Q: The target is an MBL fold hydrolase from Bacteroidota, possibly just one domain of it, and the binder is a 94-residue minibinder.

Target: MIEIQHFTYNPFQENTYLLINDLQECIIIDPGCYFENERNELLQYIANRKLKVVKLWNTHCHLDHIFSNNLVSNTYDVLPVIHPLEQVILDHSQQTALMYGLPFPPSPQPNTFFEDGETITWGKDKIQVILTPGHSPGSVSFYCAEQAFLIAGDVLFYESVGRTDFPHCSHADLMDSIKNKLFLLPDQVKVFPGHGPATTIGHEKVHNPFIS

Starting design: GLKEEALKAYKEFVDSGLAYPAKVKFFFALGYMVQFVLDKGLKEEPEEGRRAMYKALVDFRDAPHKGLSEEELKEIARKLAEKVLSLYELAEKQ

How does the starting design sit?

A: It lies against the target with its second and third helices. On helix 2, F28 nestles among the target's P11, F12, Y34, F67 and L102. The binder's Y20, P21, V24 and K25 gather around target Y100, while its Y32 and Q35 meet target F35. From helix 3, Y54, R61 and H65 reach the target's Q13, H195 and F210, respectively. All structures and outcomes here come from prediction rather than experiment.

Q: With that design as the baseline, what does F27->K do?

A: The binder's F27, on helix 2, only grazes target P11. The variant ranks about level, so the baseline stays. The lysine rests against P11, while binder V24 loses target L102 and binder Y54 loses target Q13. The ring seems to contribute little in this pose, so lysine's carbon chain may be an adequate substitute.

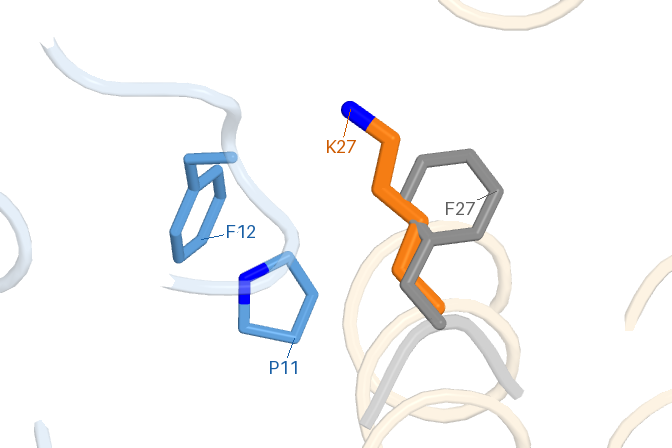
F27->K near target P11 and F12, with the old side chain in gray, the new one in orange and the target's residues in blue. Dashes in these pictures mark polar contacts in a single prediction; only those that persist from model to model count as bonds in the text.

Q: What about Q35->Y?

A: Binder Q35, on helix 2, lies against target F35. Tyrosine ranks lower, and the binder is no longer placed reliably. Pairing two aromatic rings can be favorable, but this spot may not accommodate such a large, rigid side chain.

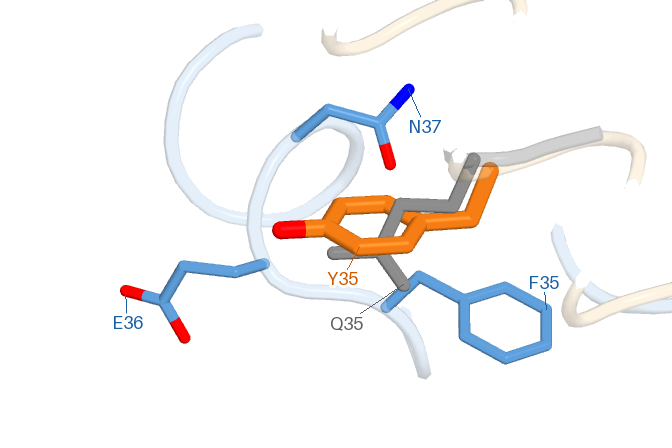
Q35->Y laid onto the earlier design's pose, near target F35, E36 and N37.

Q: And K25->M?

A: K25, also on helix 2, touches target Y100. This variant ranks lower and yields no dependable pose. Methionine keeps a long, flexible chain but drops the charge, so the charged tip may matter, perhaps beside the tyrosine ring or facing water.

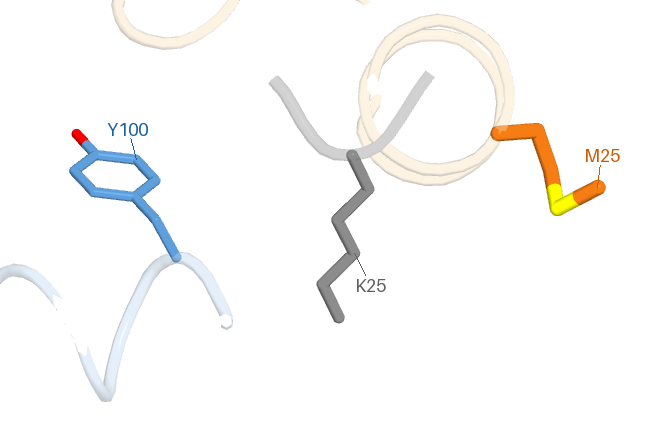
K25->M laid onto the earlier design's pose, beside target Y100.

Q: How does F28->L fare?

A: Binder F28 sits within the target's cluster of P11, F12, Y34, F67 and L102. With leucine the design ranks lower, and its placement becomes uncertain. Leucine is hydrophobic too, but it probably cannot fill this largely aromatic hollow the way a broad, flat ring does.

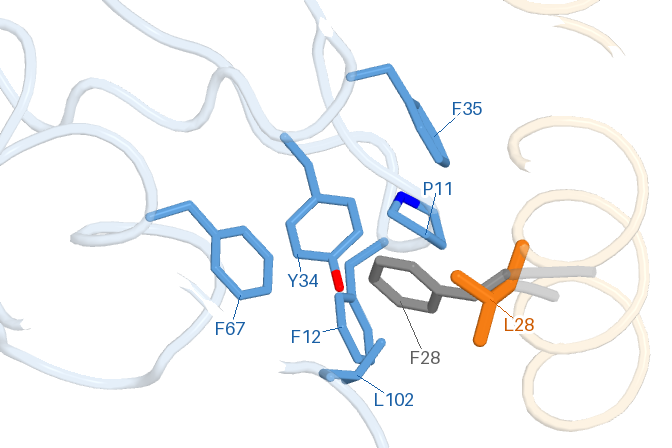
F28->L among target P11, F12, Y34, F35, F67 and L102.

Q: What happens with Y32->L/Q35->V?

A: Both helix 2 residues lean on target F35. The pair ranks lower, with no pose firm enough to show new contacts. Two side chains capable of hydrogen bonding become purely aliphatic, but this variant alone cannot tell which swap is responsible.

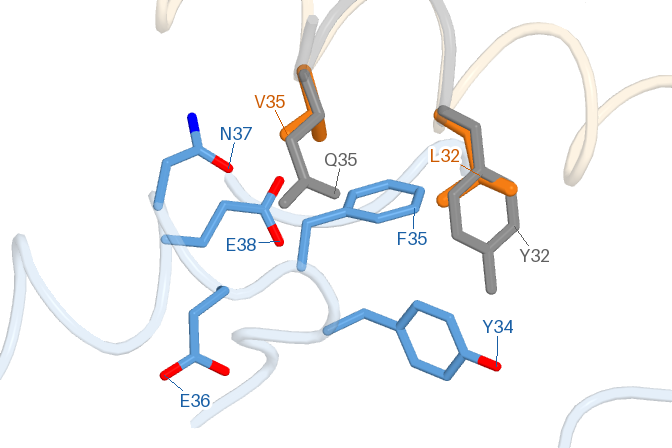
Y32->L/Q35->V laid onto the earlier design's pose, near target Y34, F35 and N37.

Q: And Y32->I by itself?

A: Binder Y32 starts against target F35. The ranking is essentially unchanged, and the baseline keeps its tyrosine. Isoleucine still meets F35, although binder V24 loses the target's F12 and L102. A branched hydrophobic side chain can apparently supply the F35 contact without a ring.

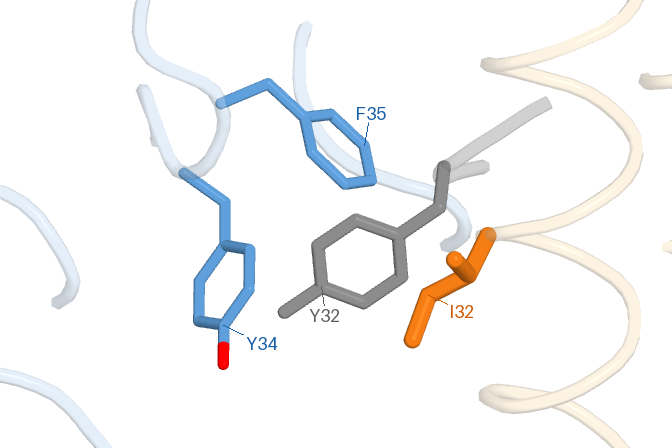
Y32->I beside target Y34 and F35.

Q: What does G31->A do?

A: G31, on helix 2, just brushes the target's P11 and F35. Alanine ranks lower and leaves the binding mode unresolved. It usually stabilizes a helix better than glycine, so the likely problem is room: even a methyl group may hold the helix away from the target.

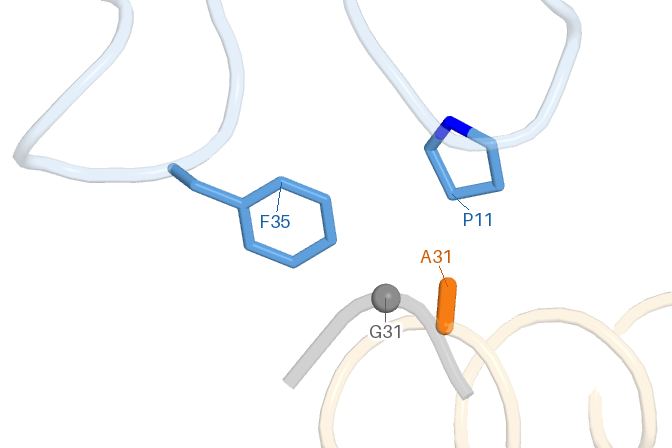
G31->A near target P11 and F35.

Q: What about Q35->V alone?

A: This replaces the binder's glutamine against target F35 and leaves binder Y32 in place. It ranks lower, again without a trustworthy pose, so it could account for the drop with Y32->L/Q35->V. Valine lacks a polar tip and is a poorer helix former, and either might contribute.

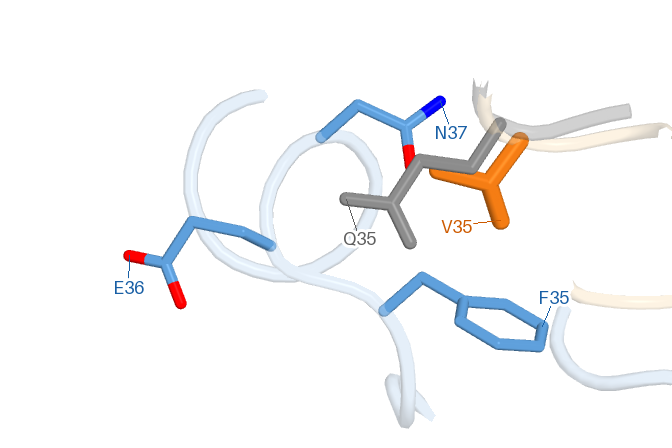
Q35->V laid onto the earlier design's pose, near target F35, E36 and N37.

Q: How about Q35->N/R50->K?

A: Binder Q35 touches target F35, while R50, on helix 3, has no consistent partner on the target. The variant ranks higher and becomes the baseline. Binder N35 keeps the F35 contact and adds a hydrogen bond to target N37, while K50 makes no lasting contact. Elsewhere, binder D39 now meets target N37, and binder H65 meets target R163. A short amide plausibly suits this polar edge better than glutamine, tyrosine or valine, though neither swap is isolated, so the credit belongs to the pair.

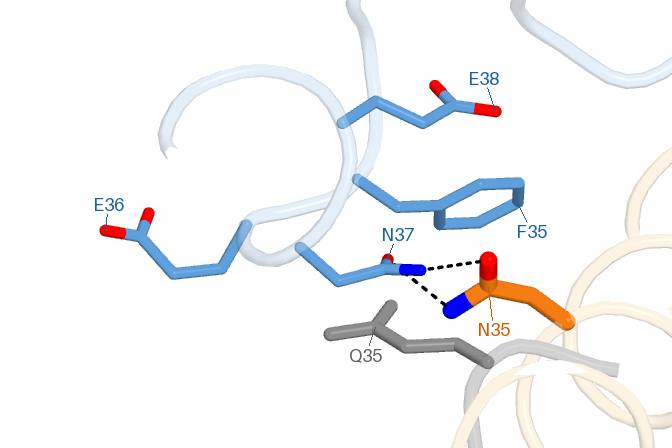
Q35->N near target F35, E36, N37 and E38.

Q: From that baseline, what does V24->F/G31->E do?

A: Binder V24 now rests on target Y100, and binder G31 skims the target's P11 and F35. The design ranks far lower, and no convincing pose emerges. Both swaps add bulk to the contact face of helix 2, and one puts a charge near hydrophobic residues. Either or both could be at fault.

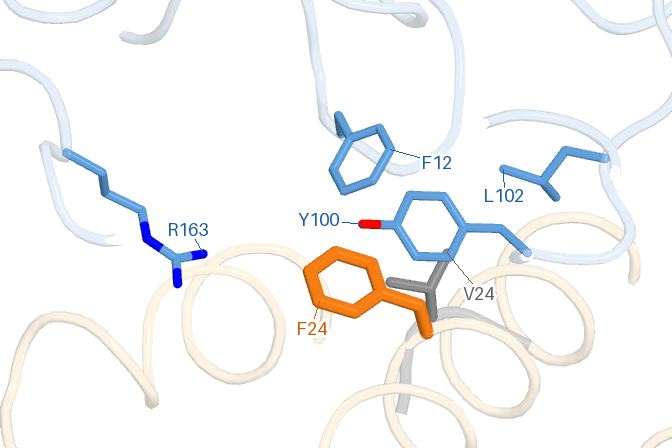
V24->F laid onto the earlier design's pose, near target F12, Y100, L102 and R163.

Q: And K25->N/R51->Y?

A: Binder K25 lies along target Y100, whereas R51, on helix 3, has no regular contact with the target. Together the swaps rank far lower, leaving the binder's position in doubt. Asparagine, like methionine earlier, removes the charge at position 25, which fits a preference for lysine, but R51->Y may also do harm.

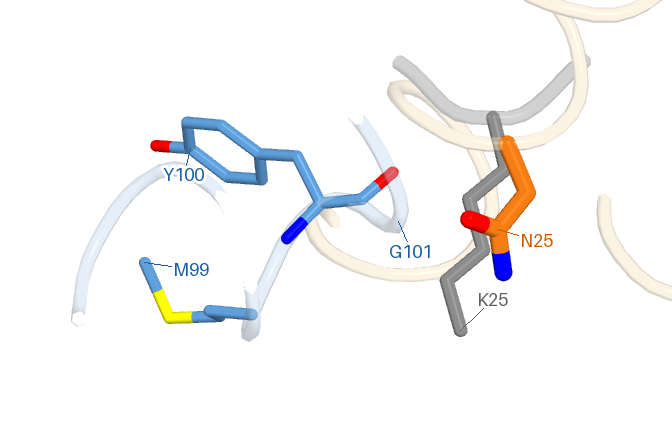
K25->N laid onto the earlier design's pose, near target M99, Y100 and G101.

Q: What comes of Y54->D?

A: Y54, on helix 3, presses against target Q13. Aspartate ranks far higher and is carried into the baseline. It hardly reaches Q13, while binder M53 gains a contact with target P11. The contacts from binder D39 to target N37 and from binder H65 to target R163 disappear. Removing the bulky ring may let helix 3 settle better against the target loop holding P11 and Q13, though the contacts alone do not explain so large a gain.

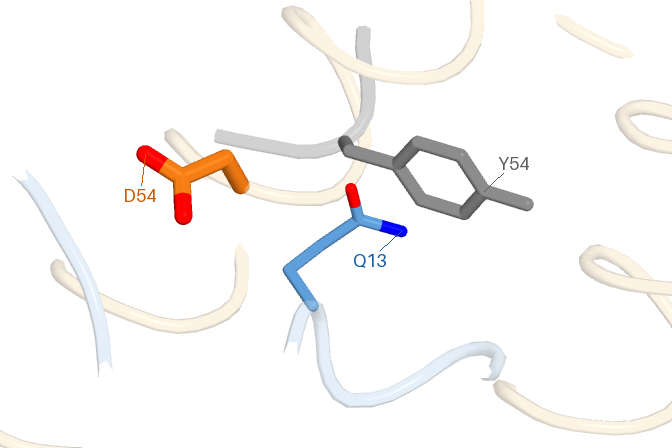
Y54->D beside target Q13, with the old binder laid onto the new pose.

Q: How does Y32->V/L57->V compare?

A: In this baseline, binder Y32 touches the target's Y34 and F35, and L57, on helix 3, touches the target's F12 and Q13. The double swap ranks lower. V32 keeps only F35, and V57 only F12. Binder R61 picks up target S160, but binder F28 loses the target's F12 and F67. The shorter side chains probably loosen the fit around F28, although their separate effects are unknown.

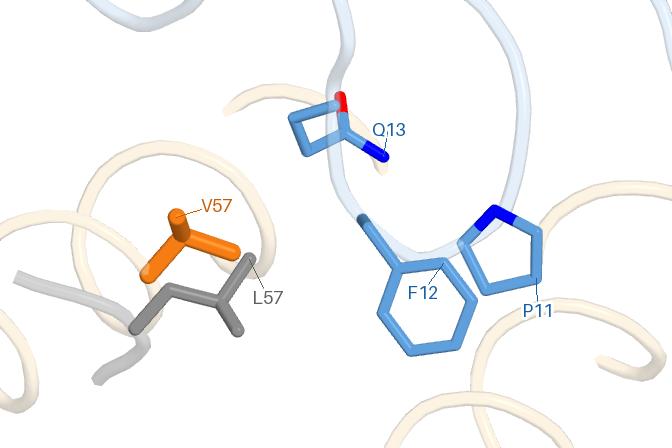
L57->V near target P11, F12 and Q13.

Q: What about F27->S?

A: Binder F27 now lies against target F12. With serine, the variant ranks far lower. The small side chain makes only glancing contact with target P11, binder Y32 loses target Y34, and binder M53 loses P11. Lysine is tolerated in the starting design, where the ring is scarcely engaged, so F27 may have become important through its contact with F12.

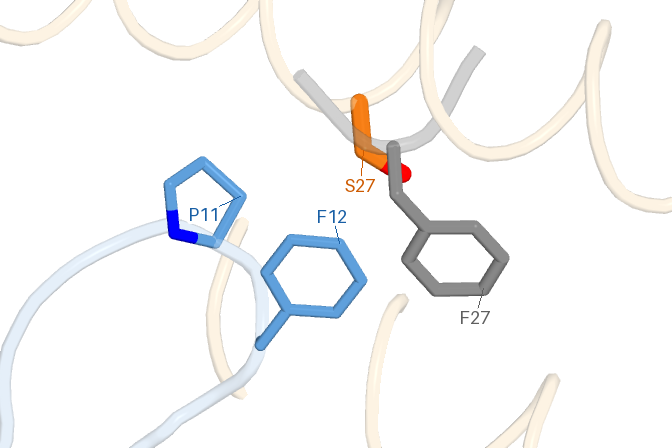
F27->S near target P11 and F12.

Q: And G1->S?

A: G1 sits in a loop at the binder's N-terminus, with no stable contact to the target. Serine ranks higher and joins the baseline. It does not engage the target either, although binder D39 regains target N37 and forms a hydrogen bond with it. The contacts do not explain how such a distant swap helps.

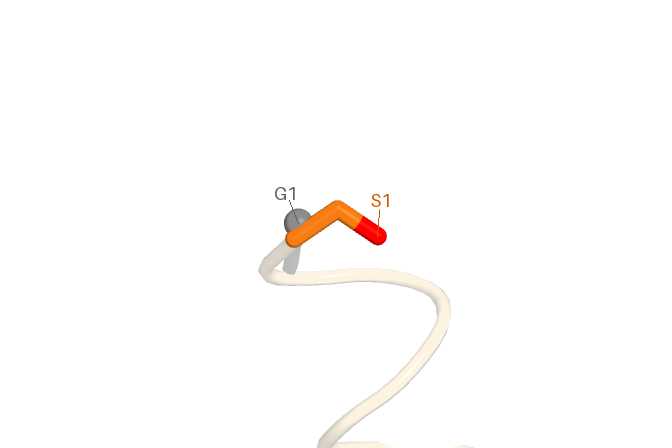
G1->S, with no target residue close enough to be drawn.

Q: What does F27->M do?

A: The ring of binder F27 still rests on target F12. Methionine ranks far lower, so phenylalanine stays. M27 touches both P11 and F12 on the target, binder V24 gains target L102, and binder V58 gains target Q13. Binder K23 is also no longer close to the like-charged target R163. However, binder Y32 loses target Y34, and binder N35 loses its hydrogen bond to target N37. Serine also costs the Y34 contact, which suggests that in this pose the rigid ring helps align the rest of helix 2, and that new contacts elsewhere do not make up for it.

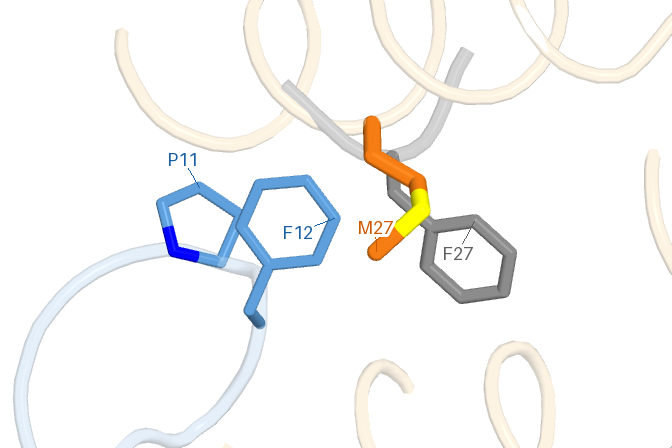
F27->M near target P11 and F12.

Q: Which design comes out best overall?

A: The one carrying G1->S/Q35->N/R50->K/Y54->D. It ranks far higher than the start, and its interface is predicted with confidence.

Final design: SLKEEALKAYKEFVDSGLAYPAKVKFFFALGYMVNFVLDKGLKEEPEEGKRAMDKALVDFRDAPHKGLSEEELKEIARKLAEKVLSLYELAEKQ

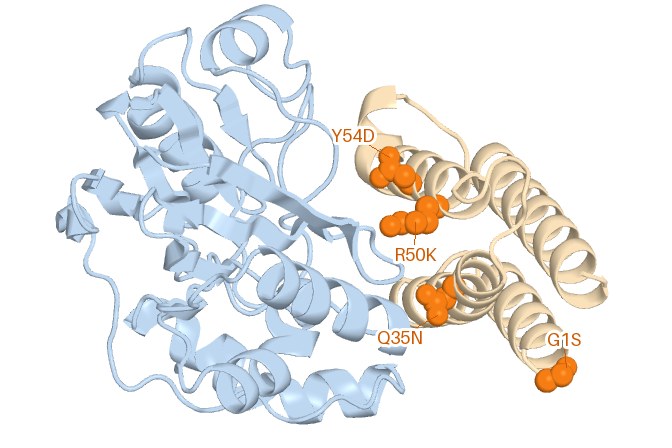
The whole final complex, with the target in pale blue, the binder in pale orange and the side chains that differ from the start as orange spheres.

Q: So what does this target want from a binder?

A: The predictions favor an aromatic center on helix 2, with F28 among the target's P11, F12, Y34, F67 and L102, and F27 against target F12. Binder M53 and L57 add hydrophobic contacts along the target's P11 to Q13 loop. Binder Y32 covers the target's Y34 and F35 and hydrogen bonds to Y34, though isoleucine does about as well in the starting design. Around target Y100, the best design retains its Y20, P21, V24 and K25.

At the rim, the predictions favor polar side chains. In the final model, binder N35 and D39 hydrogen bond to target N37, binder Y20 to target R163, and binder R61 and D62 to target S160. The binder's K50 and H65 bond to the target backbone at T8 and P209, respectively. No single swap tests these bonds. At binder position 54, a small aspartate is strongly preferred to tyrosine.

As for what to avoid in the binder, the predictions disfavor leucine at 28, methionine at 25, tyrosine or valine at 35, and serine or methionine at 27 once that ring meets target F12. They also argue against shortening Y32 and L57 together, and against enlarging G31, where even alanine ranks lower.